Mutating a nanobody against a Pedobacter helix-turn-helix protein

The target was a helix-turn-helix protein from Pedobacter africanus, or possibly one domain of it. The site lay mostly along a helix bearing both hydrophobic and polar side chains, with neighboring helices and loops at its edges.

Target sequence: MRIVLTQIENTYDLELMEQQFYTELGIAIRSHRRSKNLSQDYMAKKLNISQTAYSKIEAGKSGFSAFRLRHIFKLLGIDPRIIIAPILEG

Starting nanobody: QVQLVESGGGLVQAGDSLRLSCAASGRTETIGVMGWFRQAPGKERERVASIGAKSGRTDYADSVKGRFTISRDNAKRTLYLQMNTLKPEDTAVYYCAALDINRRFYWGQGTQVTVSS

All structures and binding effects here were model predictions, and experiments might show something different. Residues are numbered sequentially along each chain, not by an antibody scheme.

The starting binder used its three CDR loops and part of its framework to cover the target helix from D13 to A28. A script chose the mutations, applying each set to the binder that was the best design so far.

The first mutant carried S55->Q in CDR2, and its affinity was predicted to fall. The binder's S55 had hydrogen bonded to target E24 through both backbone and side chain. Glutamine merely rested against E24, and the binder shifted, suggesting that the longer side chain could not reproduce serine's close geometry. S55 stayed.

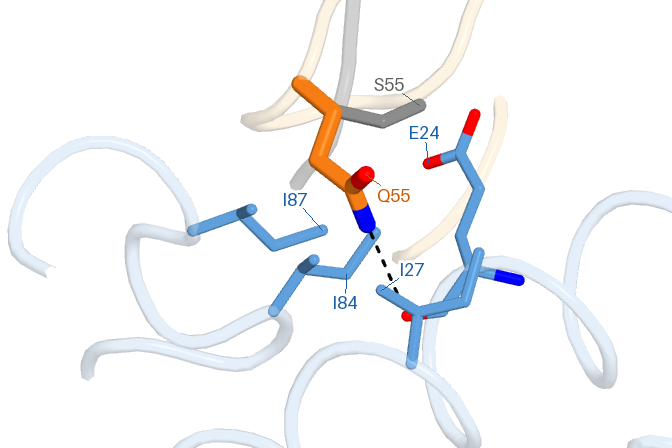
S55->Q near target E24 and I27, with the old binder laid onto the new pose, the old side chain gray, the new one orange and target residues blue. The close-ups each come from a single predicted structure, whose polar contacts are dashed; a bond that most other predictions lack is treated as absent in the text.

Per the model, G52->Y + S55->H probably impaired recognition severely. The binder's G52 had grazed target Q20 and E24, and the mutant could not be placed reliably. Rings may have crowded this spot or disrupted the bonds from S55 to E24, but their effects could not be separated. Neither was kept.

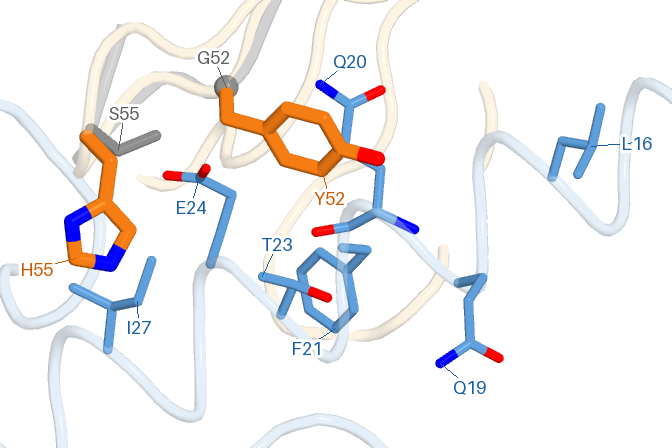
G52->Y + S55->H laid onto the earlier pose, near target Q20, T23 and E24.

With G32->L + I51->S + G52->R + F105->M, the binder was expected to bind less tightly. Its G32, I51 and G52 had only brushed the target, while F105 had lain against target L14 and M17. No dependable arrangement emerged for the mutant, so the contacts could not identify a cause. The set was dropped.

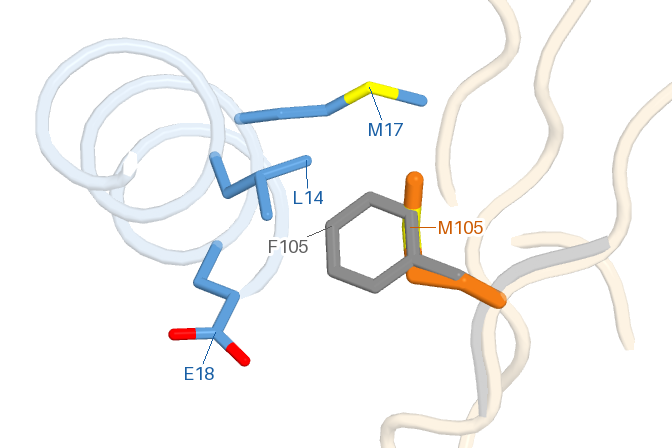
F105->M laid onto the earlier pose, beside target L14, M17 and E18.

Compared with the best design so far, K54->S came out about equal in predicted binding. The binder's K54 had leaned on target A28, whereas serine leaned on E24, and framework F37 lost its contact with target D13. The backbone hydrogen bond to E24 survived, which may explain the tolerance. K54 was retained.

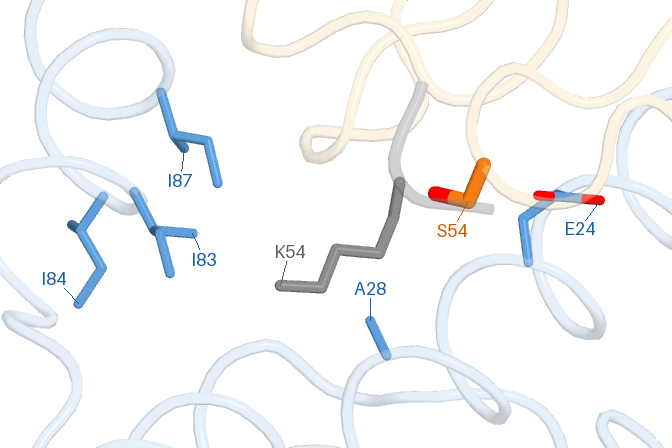
K54->S near target E24 and A28.

For binding to the target, S55->E + A98->T was predicted to be detrimental. The binder's A98 had hardly reached target M17, and the mutant's placement was uncertain. Replacing a hydrogen bond partner of target E24 with another negative charge plausibly caused repulsion, though threonine may also have contributed. Both were discarded.

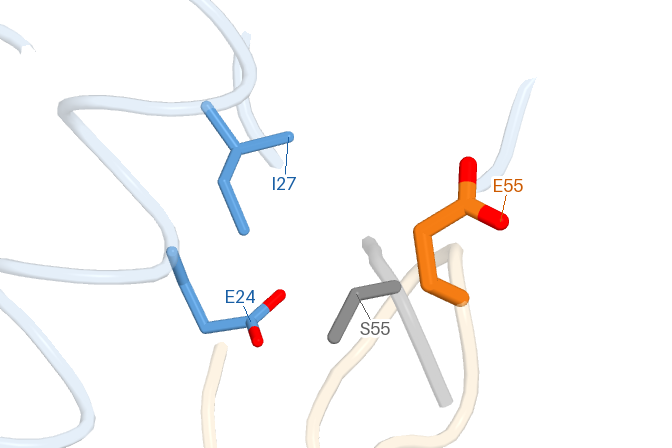
S55->E laid onto the earlier pose, near target E24 and I27.

When the binder carried V33->D in CDR1, its predicted affinity fell sharply. Valine had nestled among target M17, Q20 and F21, and with aspartate the model found no convincing fit. Burying a charge against methionine and phenylalanine probably cost favorable interactions with water while offering little in return. V33 stayed.

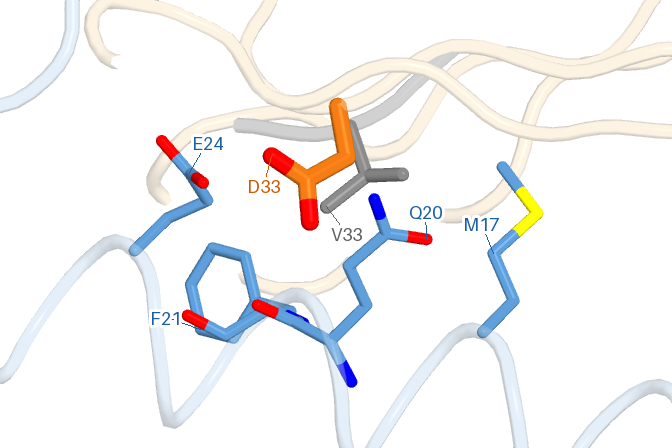
V33->D laid onto the earlier pose, among target M17, Q20 and F21.

According to the model, E29->L + V33->Y probably weakened recognition greatly. The binder's E29 had only skimmed target R81 and A85, and the mutant had no trustworthy placement. Tyrosine may have been too large for valine's niche by target M17 and F21, although the pairing left that unproven. The pair was rejected.

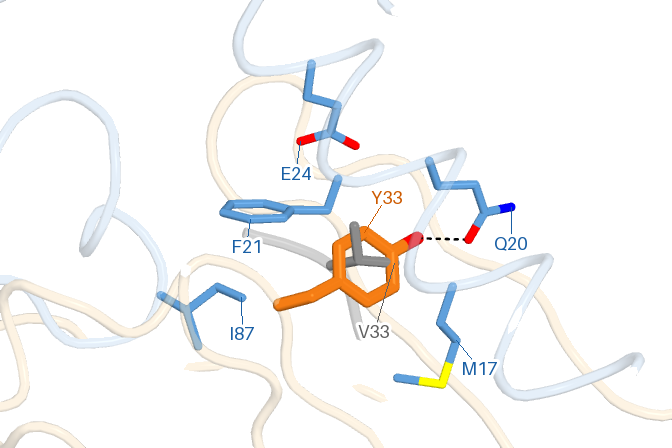
V33->Y with target M17, Q20, F21 and E24.

With L99->F in CDR3, the binder was expected to bind more tightly. Leucine had touched target M17, E18 and F21, and phenylalanine kept E18 and F21. Elsewhere, the binder's A53 gained a backbone hydrogen bond to target E24, while F37 left target D13. An aromatic neighbor may have suited F21, or the benefit may have been indirect. This became the best design so far.

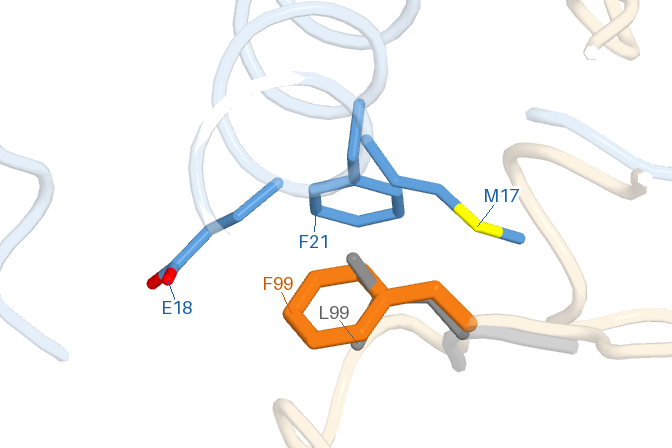
L99->F beside target M17, E18 and F21.

Set against that design, I101->Y was computed to be far worse. The binder's I101 had sat against target F21 and F73, but tyrosine held only F21. The bond from binder A53 to target E24 also vanished, although F37 regained target D13. This hydrophobic recess seemed poorly suited to a long ring with a polar tip, and I101 stayed.

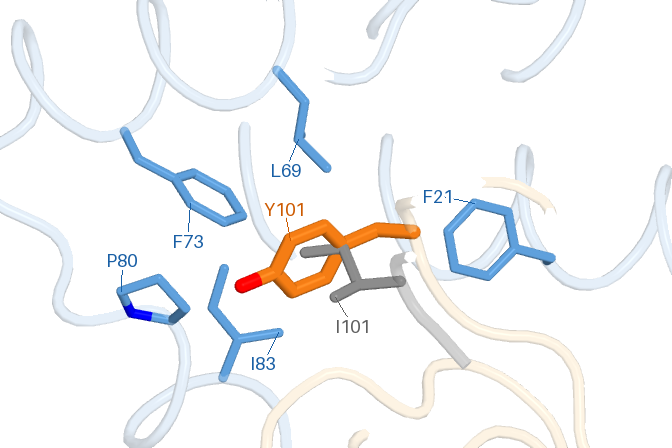
I101->Y among target F21, L69 and F73.

For binding, T30->V + R103->Y was predicted to be highly detrimental. The binder's T30 had rested on target R81, and R103 had hydrogen bonded to target Y22. Losing arginine's flexible reach was a plausible cause, but the mutant could not be positioned with confidence, and neither mutation was tested apart. Both were dropped.

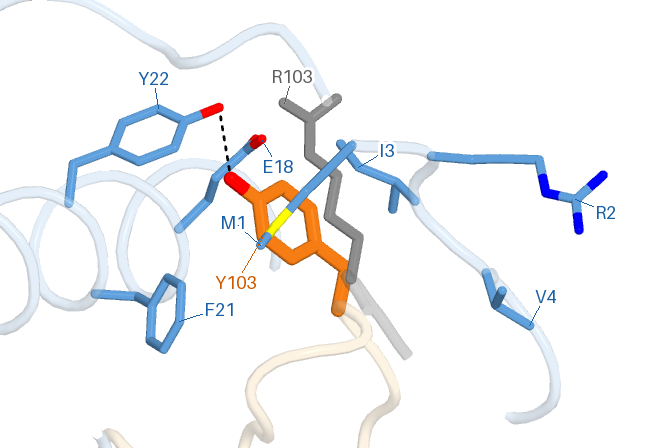
R103->Y near target E18, F21 and Y22.

When the binder carried A53->S, its modelled affinity held roughly steady. Alanine had touched target I87 and made a backbone hydrogen bond to E24, whereas serine only brushed E24, I84 and P86. That bond therefore seemed dispensable, making it a less likely explanation for the gain from L99->F. A53 was retained.

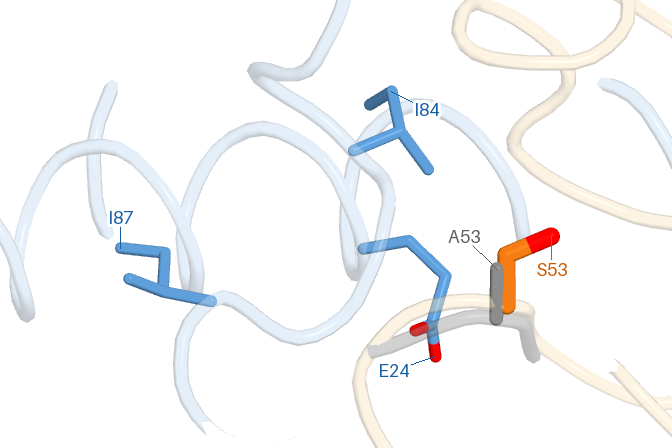
A53->S near target E24, I84 and I87.

Per the model, G32->V + K54->I probably enhanced recognition. Where glycine had made only glancing contact, V32 pressed against target F21, E24 and L25. I54 kept the backbone bond to target E24 and the contact with A28, and added packing against E24 and L25. The binder shifted, bringing R103 onto target F21, while I101 left F21 and both F37 and W107 left target L14. Covering L25 with branched hydrophobic side chains plausibly helped, though neither mutation could take sole credit. Both joined L99->F in the best design so far.

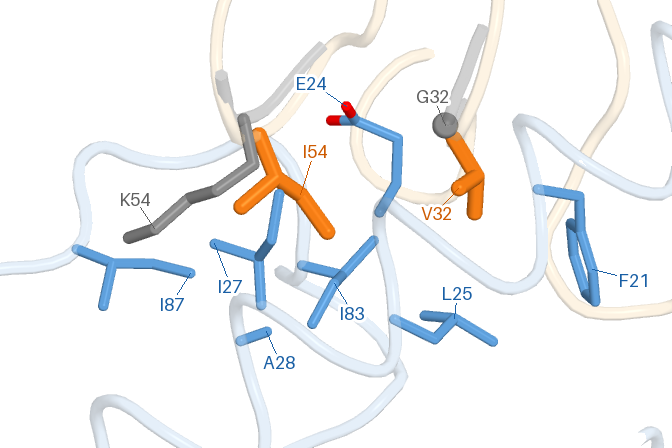
G32->V + K54->I with target F21, E24, L25 and A28.

With T30->I + V32->N, the binder was expected to bind much less tightly. Its position 30 stayed at the fringe, but N32 kept only target F21, giving up E24 and L25. The binder moved, and I54 also lost target L25. This pointed to a polar amide disturbing the hydrophobic cluster, without clearing T30->I. Neither was kept.

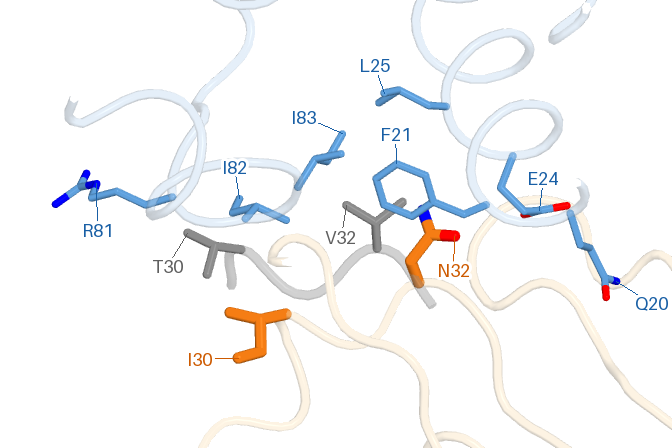
T30->I + V32->N near target F21, L25, R81 and I82.

Relative to the best design so far, T30->S was predicted to be about equivalent. Threonine had scarcely reached target I84, and serine made no lasting contact. Removing a methyl group at the rim apparently cost little, and T30 stayed.

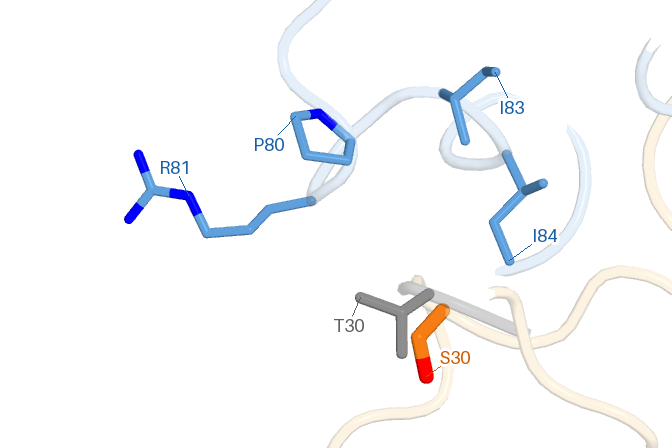
T30->S near target R81 and I84.

For binding to the target, R103->V was computed to be strongly detrimental. Arginine had lain along target F21 and Y22, hydrogen bonding to Y22 and the backbone of F64. Valine, short and without side-chain donors, kept only F21. New contacts from binder A53 and N74 to target L88, and from F105 to target I8, evidently did not compensate. R103 stayed.

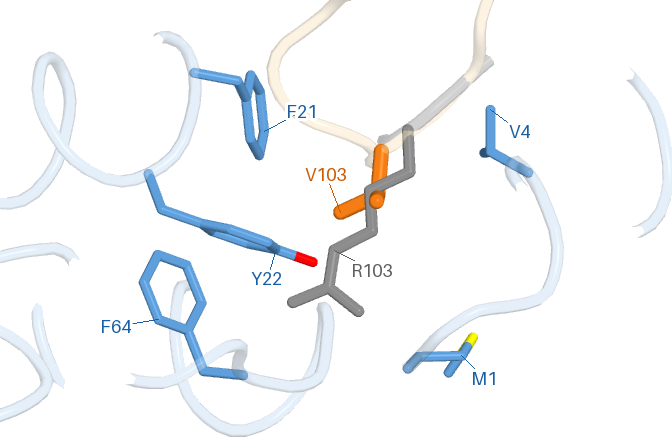
R103->V with target F21, Y22 and F64.

When the binder carried A97->T + F99->L + F105->Y + Y106->A, its predicted affinity rose. Y105 preserved the packing against target L14 and M17 and added a hydrogen bond to the backbone of L14. The restored L99 touched target E18 and F21 but lost M17, which T97 now grazed. Position 106 had no stable contact before or after. In the framework, F37 regained target L14 and R47 reached L16. The new hydrogen bond was an appealing explanation, but it was not isolated. All four mutations entered the best design so far, undoing L99->F.

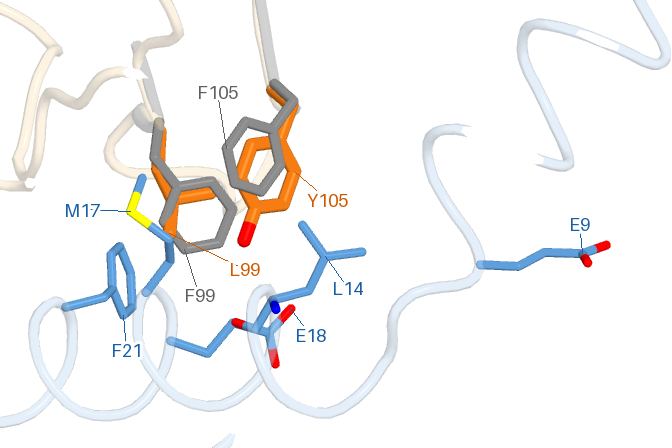
F99->L + F105->Y beside target L14, M17, E18 and F21.

In the model, I31->F probably left recognition intact. Both side chains only skimmed target I84, so the larger ring apparently found no useful extra surface. I31 was retained.

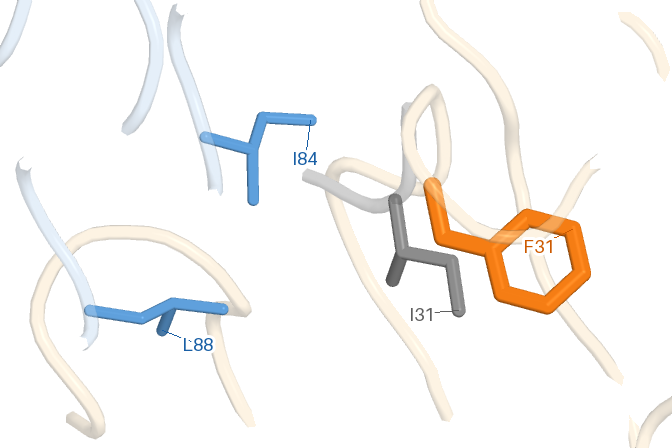
I31->F near target I84 and L88.

With E29->S + I54->G + I101->L + Y105->F, the binder was expected to bind less tightly. G54 kept the backbone bond to target E24 but lost the packing against E24, L25 and A28. F105 reached target E18 but lacked the bond to L14, and R47 left target M17. Meanwhile, S29 bonded to the backbone of target R81, where glutamate had simply packed, and L101 added target P80 and I83 to L25, L69 and F73. Binder R57, T97 and W107 gained contacts too. The losses at 54 and 105 may have outweighed these additions, and the set was discarded.

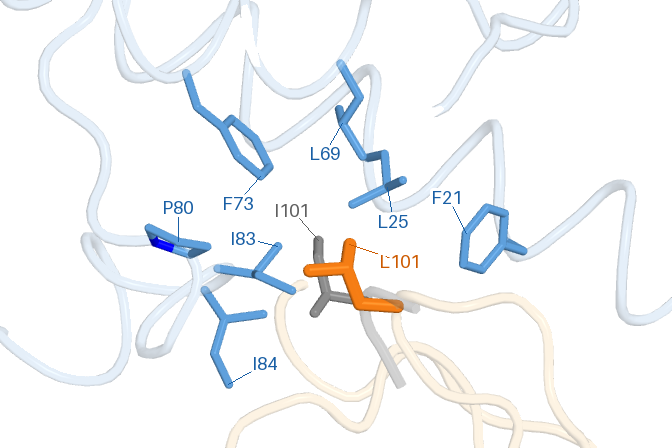
I101->L among target L25, L69, F73, P80 and I83.

Against the best design so far, S50->A + Y105->T came out worse in predicted binding. Alanine lacked the hydroxyl with which S50 had bonded to target Q20, and T105 made no consistent contact where tyrosine had covered target L14 and M17. Binder F37 also lost L14, and R47 lost M17. Either mutation could have been responsible, and neither was kept.

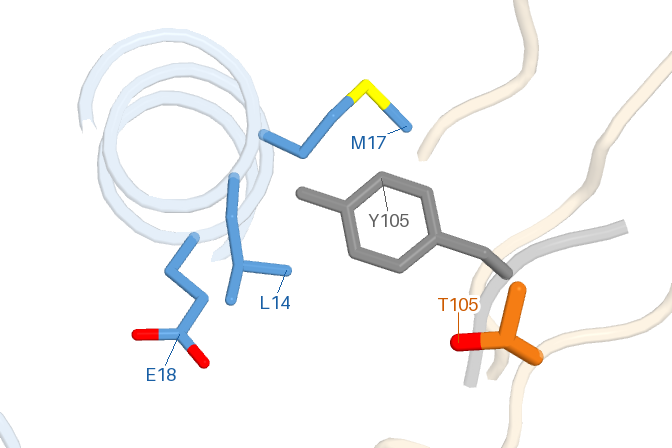
Y105->T beside target L14, M17 and E18.

The best design overall differed from the start by G32->V + K54->I + A97->T + F105->Y + Y106->A. It was predicted to bind far better than the starting nanobody, and its interface was modelled with confidence.

Final sequence: QVQLVESGGGLVQAGDSLRLSCAASGRTETIVVMGWFRQAPGKERERVASIGAISGRTDYADSVKGRFTISRDNAKRTLYLQMNTLKPEDTAVYYCTALDINRRYAWGQGTQVTVSS

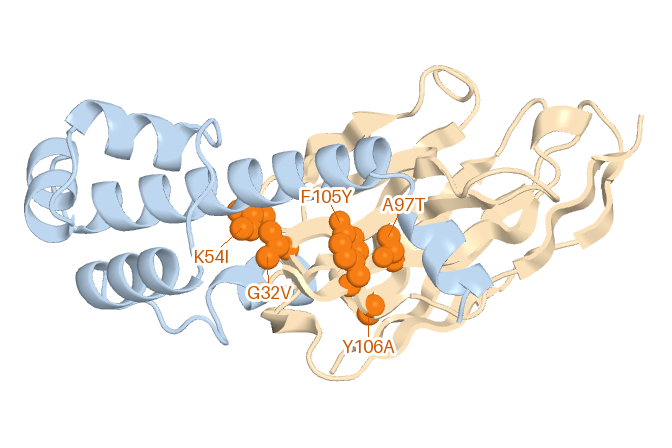
The whole final complex, with the target pale blue, the binder pale orange and side chains that differ from the start as orange spheres.

The predictions favored a binder that covered the target's hydrophobic stripe of L14, M17, F21 and L25 with well-fitted side chains. That meant a compact valine at binder position 33 against M17 and F21, and branched hydrophobic residues at 32 and 54, which improved the design as a pair, around L25. Leucine or phenylalanine served at 99, and an aliphatic residue at 101 reached target L69 and F73. An aromatic ring at 105, tyrosine in the best design, covered L14 and M17 alongside framework F37.

Hydrogen bonds flanked that stripe. The favored design used a small serine at 55 for target E24, S50 for target Q20 and a long arginine at 103 for target Y22. Backbone bonds tied binder R47, I54 and R57 to target D13, E24 and Q20, respectively. Conservative changes at binder positions 30 and 53, or a ring at 31, made little difference.

The clearest things to avoid in the binder were aspartate at 33, glutamine at 55, tyrosine at 101 and valine in place of R103. Combined mutants also cautioned, less directly, against bulk at 33, 52 or 55, a polar residue at 32, glycine at 54 and loss of the ring at 105. Extra contacts around the rim did not make up for disturbing these central positions.